How does a small protein grip a surface that is partly oily and partly charged? This site on UDP-N-acetylmuramate--alanine ligase, from Pseudomonadota, mixes the hydrocarbon side chains of a helix with a lysine, a polar loop and a glutamate on a nearby strand. A binder has to cover the nonpolar parts without leaving buried polar groups short of partners.

The target sequence: IEEEIREYLALFHGDTQPGILRRLRETALDWMGQLTQFNPYLTGAVLNGTAGVHSDIHLQVFCDNPKEVAIHLLNAGIQYDVSETRHFAGRGAVETLSFIVRDGDGNAVGLHVALYDTNDLRGAVRADARGRQARANAASVRALLDVG

The starting design, a 66-residue minibinder: SRERVERYAAEARRKAGLLPPEALREALEAFDQFKAGRRRRGVDLSDASLARNLLRFIEVWLRFGR

This is the structural model for those sequences.
Amino acid sequence: IEEEIREYLALFHGDTQPGILRRLRETALDWMGQLTQFNPYLTGAVLNGTAGVHSDIHLQVFCDNPKEVAIHLLNAGIQYDVSETRHFAGRGAVETLSFIVRDGDGNAVGLHVALYDTNDLRGAVRADARGRQARANAASVRALLDVG
Amino acid sequence: SRERVERYAAEARRKAGLLPPEALREALEAFDQFKAGRRRRGVDLSDASLARNLLRFIEVWLRFGR
């Protein structure tokens, strides 16, 4: 019964999945702007529209010098953790820098930046057999936000 | 705290010893630029923050610099 009441109140407060998704996409776009020099792409639940209130933002960057990404974040005052994540093509692991950012409402959101080299970029931007792309550049994310 | 400063400094010294001299010099130059940037923006860093960031810059070269 309590769960039903909470779901009802959430509908009246505008904390719906579409609103959460929009906030996450806006936050992603802002960080892609800060990482422009590293060829950033959005992927995962925030891109495909399945993100919810607990979803993290997943970015992929394509650059030849991963030191520069780390230095950029340190100069911005970011405390990140380093981990390994699966390569999108299944070819082993890539290093990922993970940290907390704030969305437009001040909520804490996890942000993960996977470090790919520029050789990975061609395969990364190919559409699948149905013309769908697994990742989107900033212009594509902007277009998603403009449609609503 | 003073314990945190000593812990970061000790780890920074240990990890600095794992880098070739050229790589260590590069890491220290990047750290100097970081400090200069903070000073230009009027940000005073605590001793603990300085030690932590020094360690972080050395770690960048250990992990990504080869």

All structures and binding outcomes here are computer predictions, not measurements. Residues cited up to position 64 are the binder's, and those from 66 onward are the target's. Binder positions 32 to 41 lie on its second helix, and 52 to 64 on its third. Each trial mutates the parent, meaning the best design so far.

If the binder carries lysine in place of Arg41 and tryptophan in place of Phe64, is it predicted to bind more strongly? Yes, it is. Trp64 keeps the phenylalanine's contacts with the target's Pro66, Lys67, Ala70, Glu95 and Leu115, reaches Leu97, and hydrogen-bonds to Glu95. An indole offers both a broader face and an NH donor, which plausibly explains the gain, although it is not tested alone. Arg41 only grazes Asn75, and Lys41 has no lasting contact. Elsewhere, Asn53 gains a hydrogen bond to Gln79, while Arg38 loses one to the Asn75 backbone. This variant becomes the parent.

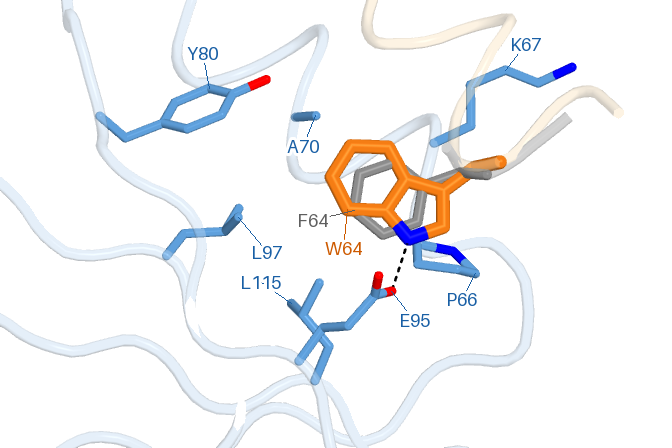
Tryptophan in place of Phe64 near the target's Pro66, Glu95, Leu97 and Leu115, with the old side chain gray, the new one orange and target residues blue. Only one of the repeated predictions is pictured each time, with dashes for its possible hydrogen bonds; the text goes by what most predictions agree on, which may be fewer bonds.

Suppose the parent acquires asparagine in place of Arg52 and methionine in place of Arg63: which way does predicted binding move? Downward. Asn52 still hydrogen-bonds to Gln79 but no longer lies against it. Met63 retains contact with Val82, yet a neutral side chain cannot replace the arginine's salt bridge to Glu95, and Trp64 loses its bond to that glutamate too. Arg56 gains a bond to the Tyr80 backbone, apparently too little to compensate. The parent stays.

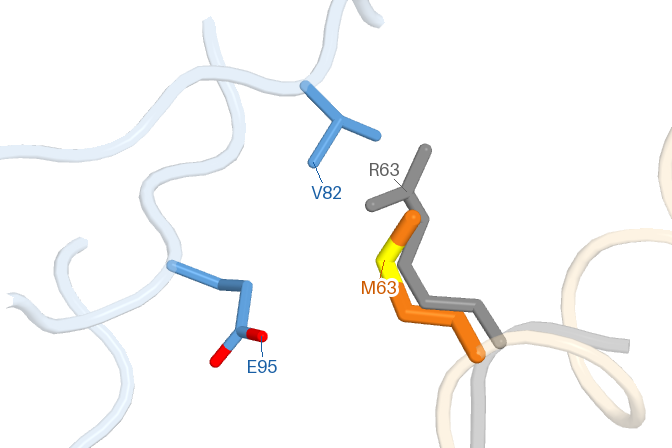
Methionine in place of Arg63, beside the target's Val82 and Glu95.

With leucine in place of Phe34 and tryptophan in place of Phe57, is the binder expected to hold on as well as before? No, far less well, and no reliable bound structure emerges. In the parent, both rings touch the target's Leu74, with Phe34 also meeting Asn75 and Phe57 meeting Ile71. Shrinking one and enlarging the other may spoil a close fit, so the pair is dropped.

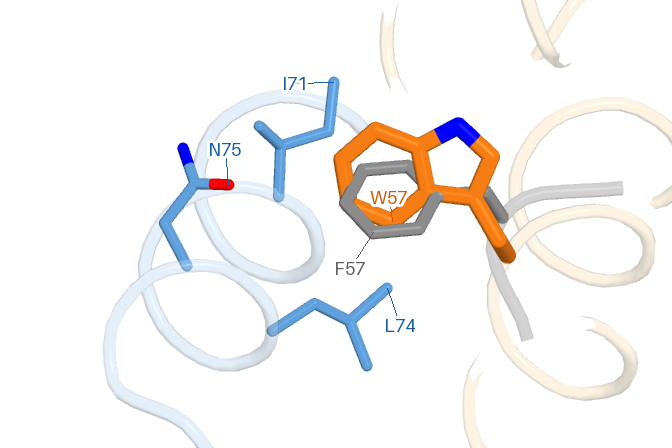
Tryptophan in place of Phe57, with the target's Ile71, Leu74 and Asn75.

Do valine in place of Phe34, leucine in place of Val60 and phenylalanine in place of Trp61 tend to improve or spoil modelled binding? They spoil it badly, leaving the binder's placement uncertain. The original residues cover the target helix: Phe34 at Leu74 and Asn75, Val60 at Lys67 and Ala70, and Trp61 at Lys67 and Ile71. All three replacements are hydrophobic, which suggests that size and shape matter as well as oiliness. None is kept.

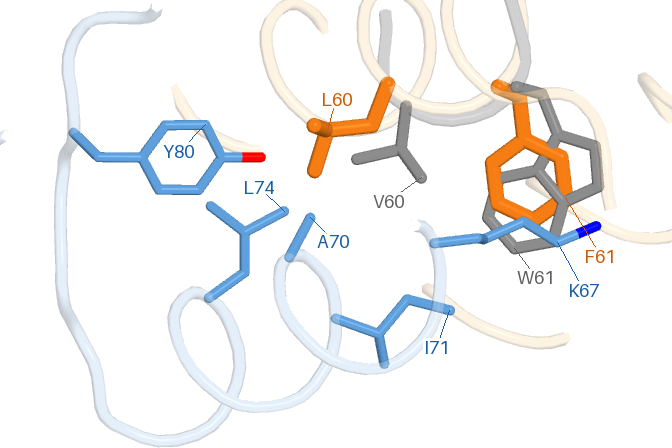
Leucine in place of Val60 and phenylalanine in place of Trp61, overlaid on the parent's pose near the target's Lys67, Ala70 and Ile71.

What is the verdict on serine in place of Arg52 and asparagine in place of Trp64: tighter, looser or the same? Much looser, by prediction, with no dependable docking arrangement. Serine has little of the reach that lets Arg52 lie along Gln79 and bond to it. Asparagine can donate a hydrogen bond, but is probably too small and polar to cover the patch around Pro66, Leu97 and Leu115. The parent stands.

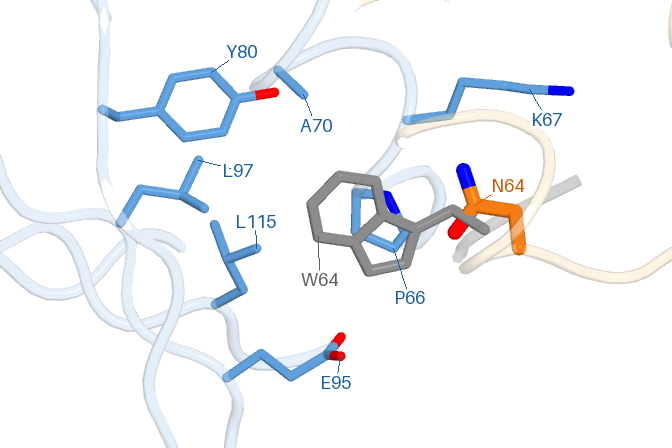
Asparagine in place of Trp64, superimposed on the parent's pose among the target's Pro66, Glu95, Leu97 and Leu115.

Would histidine in place of Asn53 and phenylalanine in place of Trp64 strengthen computed binding? No, it weakens sharply. His53 gives up the hydrogen bond to Gln79 and finds no stable partner. Phe64 keeps most of the packing but misses Leu97 and has no donor for Glu95. Either loss could contribute, and both mutations are discarded.

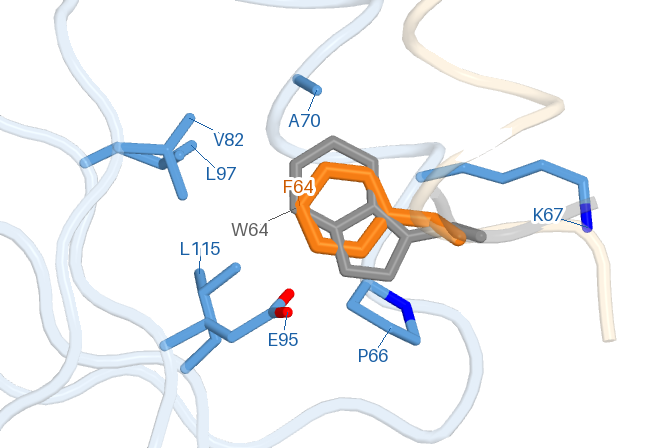
Phenylalanine in place of Trp64, with the target's Pro66, Glu95, Leu97 and Leu115.

Where does predicted binding go with glutamine in place of Arg52, isoleucine in place of Phe57 and tyrosine in place of Arg63? Steeply downward. Gln52 preserves both the packing and the hydrogen bond at Gln79, so the other mutations look more responsible. Ile57 touches Ile71 but no longer Leu74, and Tyr63 touches Val82 but forfeits the Glu95 salt bridge. Arg38 recovers its bond to the Asn75 backbone, yet the parent remains ahead.

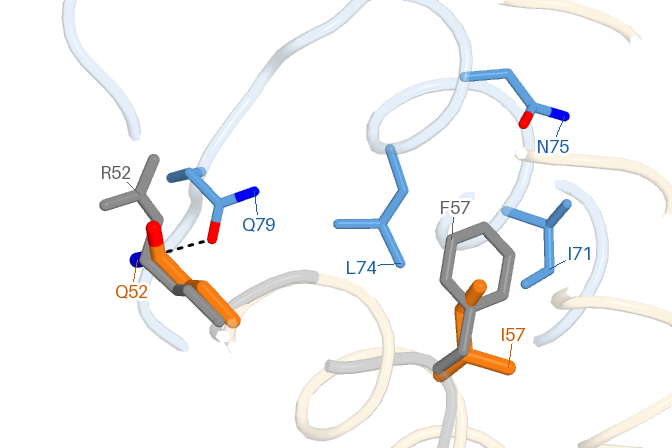
Isoleucine in place of Phe57 and glutamine in place of Arg52, near the target's Ile71, Leu74 and Gln79.

Does a variant with histidine in place of Arg56 and tyrosine in place of Phe57 keep its modelled grip? No, it holds far less well and has no trustworthy pose. Histidine may be too short to rest on Leu74 while bonding to Gln79, as Arg56 does. Tyrosine brings a hydroxyl to a ring that sits against Ile71 and Leu74, where burying a polar group could be costly. Neither is retained.

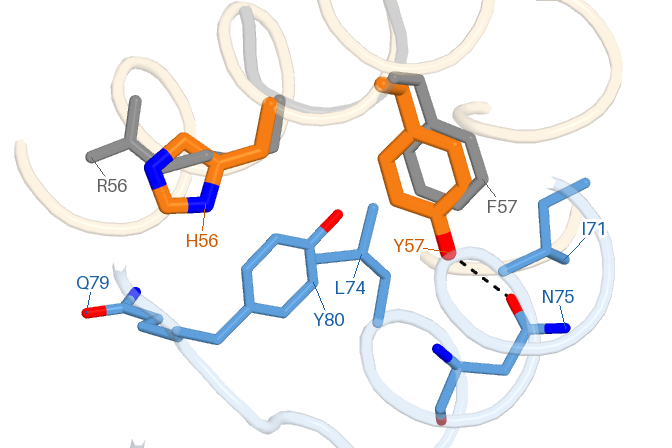
Tyrosine in place of Phe57 and histidine in place of Arg56, with the target's Ile71, Leu74 and Gln79.

Are asparagine in place of Arg56 and methionine in place of Phe57 expected to help or harm binding? They harm it. Asn56 stays against Leu74 but loses the bond to Gln79, and Met57 keeps Leu74 but loses Ile71. Isoleucine and methionine thus each preserve just one of the phenylalanine's partners, suggesting that the ring's breadth lets it span both. The parent is unchanged.

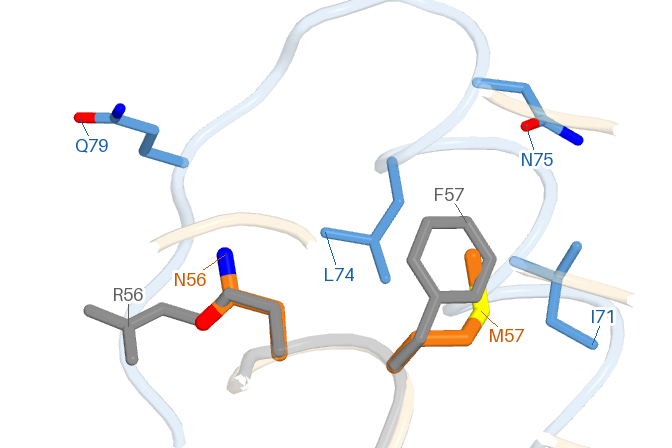
Asparagine in place of Arg56 and methionine in place of Phe57, beside the target's Ile71, Leu74 and Gln79.

Is predicted binding tighter, looser or the same with glutamine in place of Arg38 and isoleucine in place of Val60? Tighter. Where Arg38 merely brushes Asn75, Ala76 and Gly77, Gln38 hydrogen-bonds to the Asn75 backbone, and Lys41 now does so as well. Ile60 meets the same Lys67 and Ala70 as valine, keeping the branched shape with an extra carbon that may fill the space better. The two mutations share the credit and form the new parent.

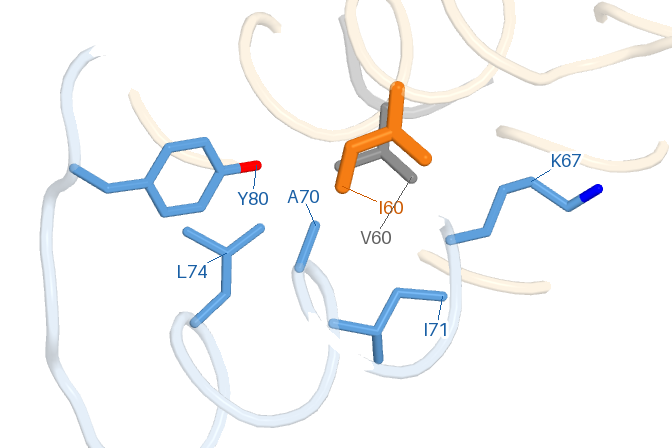
Isoleucine in place of Val60, near the target's Lys67 and Ala70.

If the binder takes glutamine in place of Lys41 and phenylalanine in place of Trp64, does computed binding get stronger? No, it gets much weaker. The shorter Gln41 loses the bond to the Asn75 backbone. Phe64 loses the Glu95 hydrogen bond and its contacts with Lys67, Ala70 and Leu97. This second setback with phenylalanine supports the value of the indole, though again another mutation accompanies it. The parent stays.

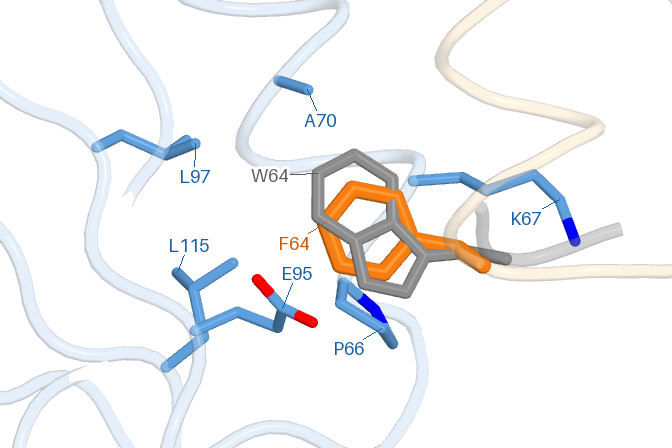
Phenylalanine in place of Trp64, among the target's Pro66, Lys67, Ala70, Glu95 and Leu97.

Given histidine in place of Asn53 and tyrosine in place of Arg63, in which direction is binding expected to shift? Far downward. His53 trades the Gln79 bond for contact with Leu74, and Tyr63 keeps Val82 without the salt bridge. The disturbance seems to spread: Phe34 leaves Leu74, Arg56 loses its bond to Gln79, and Trp64 loses its bond to Glu95. The variant is set aside.

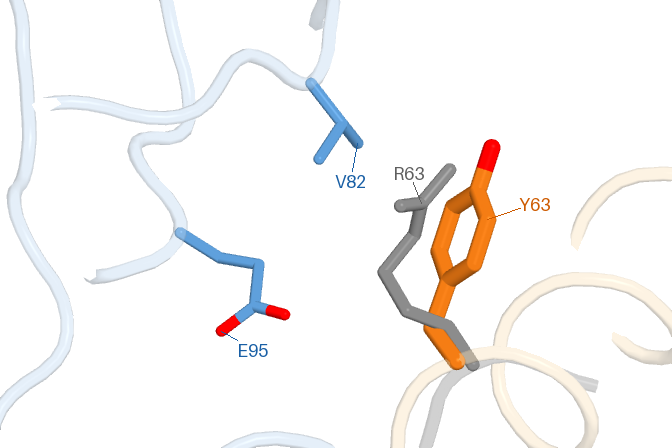
Tyrosine in place of Arg63, beside the target's Val82 and Glu95.

With tryptophan in place of Phe34, arginine in place of Lys41 and glutamate in place of Asn53, does the binder hold on as well in the model? No, far less well, and its position is unresolved. The larger ring may crowd Leu74 and Asn75, while the other mutations put at risk the bonds from Lys41 to the Asn75 backbone and from Asn53 to Gln79. The cause cannot be singled out, and the parent stands.

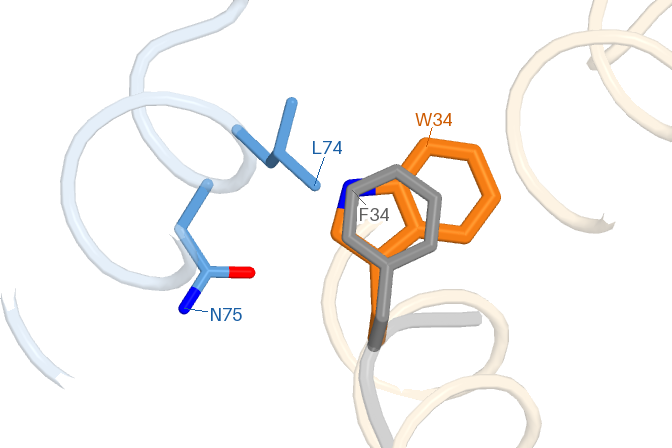
Tryptophan in place of Phe34, with the target's Leu74 and Asn75.

Do serine in place of Pro20, glutamate in place of Asp32 and lysine in place of Arg56 improve or spoil predicted binding? They improve it. Lys56 keeps the contact with Leu74 and exchanges the Gln79 bond for one to the Tyr80 backbone, a natural role for a hydrocarbon chain tipped with an amine. Loop position 20 and helix position 32 make no sustained target contact before or after, so contacts cannot explain any part they play. All three pass into the new parent.

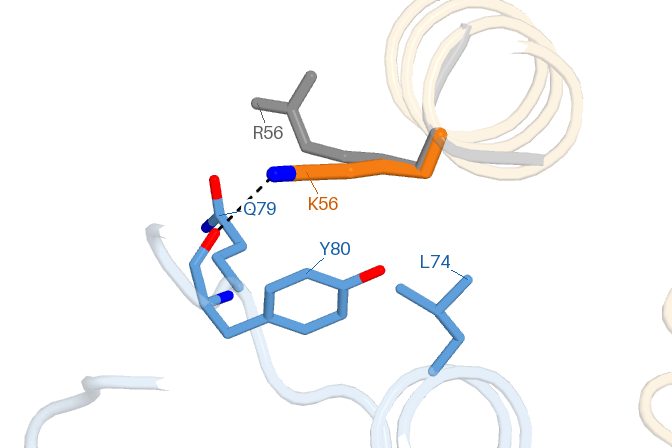
Lysine in place of Arg56, near the target's Leu74, Gln79 and Tyr80.

How do lysine in place of Phe34, methionine in place of Gln38 and glutamine in place of Arg63 leave modelled binding: tighter, looser or the same? Much looser, without a credible complex. Lys34 brings charge to where a ring covers Leu74, Met38 lacks the amide that bonds to the Asn75 backbone, and Gln63 cannot form a salt bridge with Glu95. Any of these could hurt, and none is adopted.

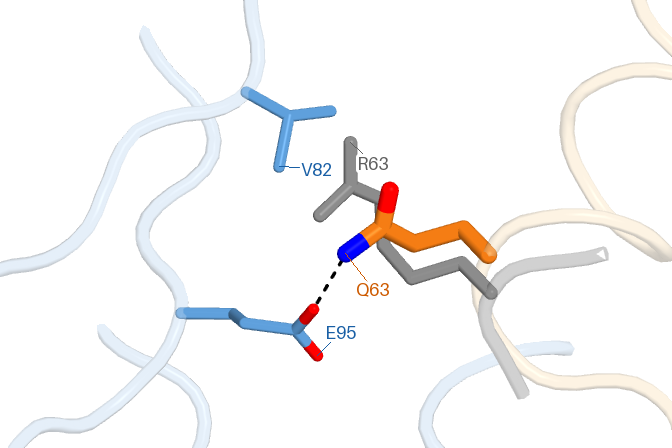
Glutamine in place of Arg63, with the target's Val82 and Glu95.

Would leucine in place of Lys41 and lysine in place of Asn53 make for stronger predicted binding? No, it becomes far weaker. Leucine has no side-chain donor for the Asn75 backbone and loses steady contact with the target. Lys53 gains a bond to the Ile78 backbone, whereas Asn53 in this parent only skims Leu74. Swapping one bond for another does not readily explain so large a fall. The parent is kept.

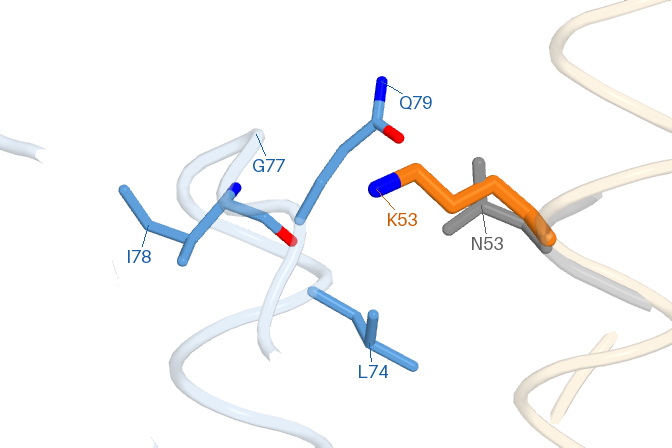
Lysine in place of Asn53, near the target's Leu74, Gly77, Ile78 and Gln79.

If the parent acquires glutamate in place of Asn53 and leucine in place of Arg63, which way does computed binding move? Downward. Glu53 grazes Leu74 just as asparagine does. Leu63 holds on to Val82, but the salt bridge to Glu95 disappears along with the bond from Trp64, making position 63 the likelier cause. The parent stays.

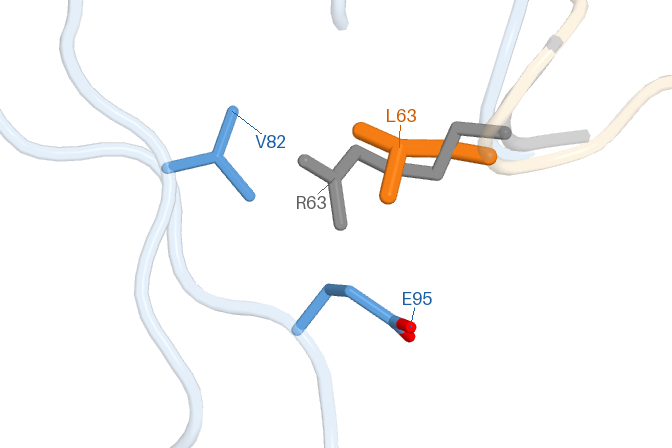
Leucine in place of Arg63, beside the target's Val82 and Glu95.

The best design overall combines Ser20, Glu32, Gln38, Lys41, Lys56, Ile60 and Trp64. It is predicted to bind far better than the starting design, with a confidently modelled interface.

Its sequence: SRERVERYAAEARRKAGLLSPEALREALEAFEQFKAGQRRKGVDLSDASLARNLLKFIEIWLRWGR

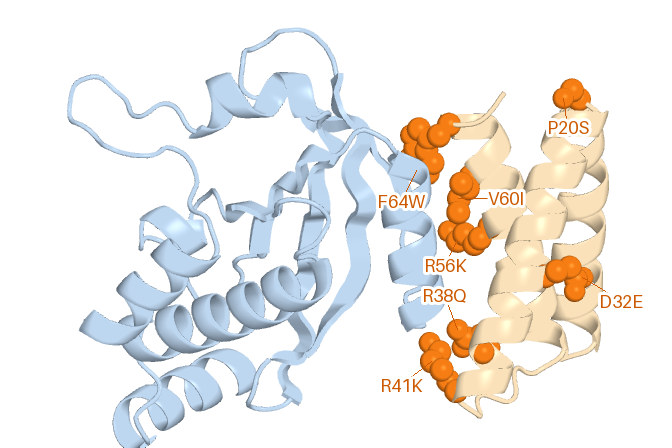
The final complex, with the target pale blue, the binder pale orange and side chains that differ from the start as orange spheres.

What, then, does this target want? Since every trial combines mutations, preferences at single positions are inferences. The predictions favor a closely fitted hydrophobic face against the target helix from Lys67 to Asn75, made of the binder's Phe34, Phe57, Ile60 and Trp61. At the target's Glu95 they favor a pair: Arg63 for the salt bridge, and Trp64 to donate a hydrogen bond while covering Pro66 and Leu115. Around the rim they favor long polar side chains, with Gln38 and Lys41 bonding to the Asn75 backbone, Lys56 reaching the Tyr80 backbone, and Arg52 resting on Gln79.

The predictions argue against removing the charge at position 63, shrinking the ring at 64, or replacing the phenylalanines at 34 and 57, even with other aromatics. They also give no support to changing Asn53 or giving up Lys41 once it bonds to the target.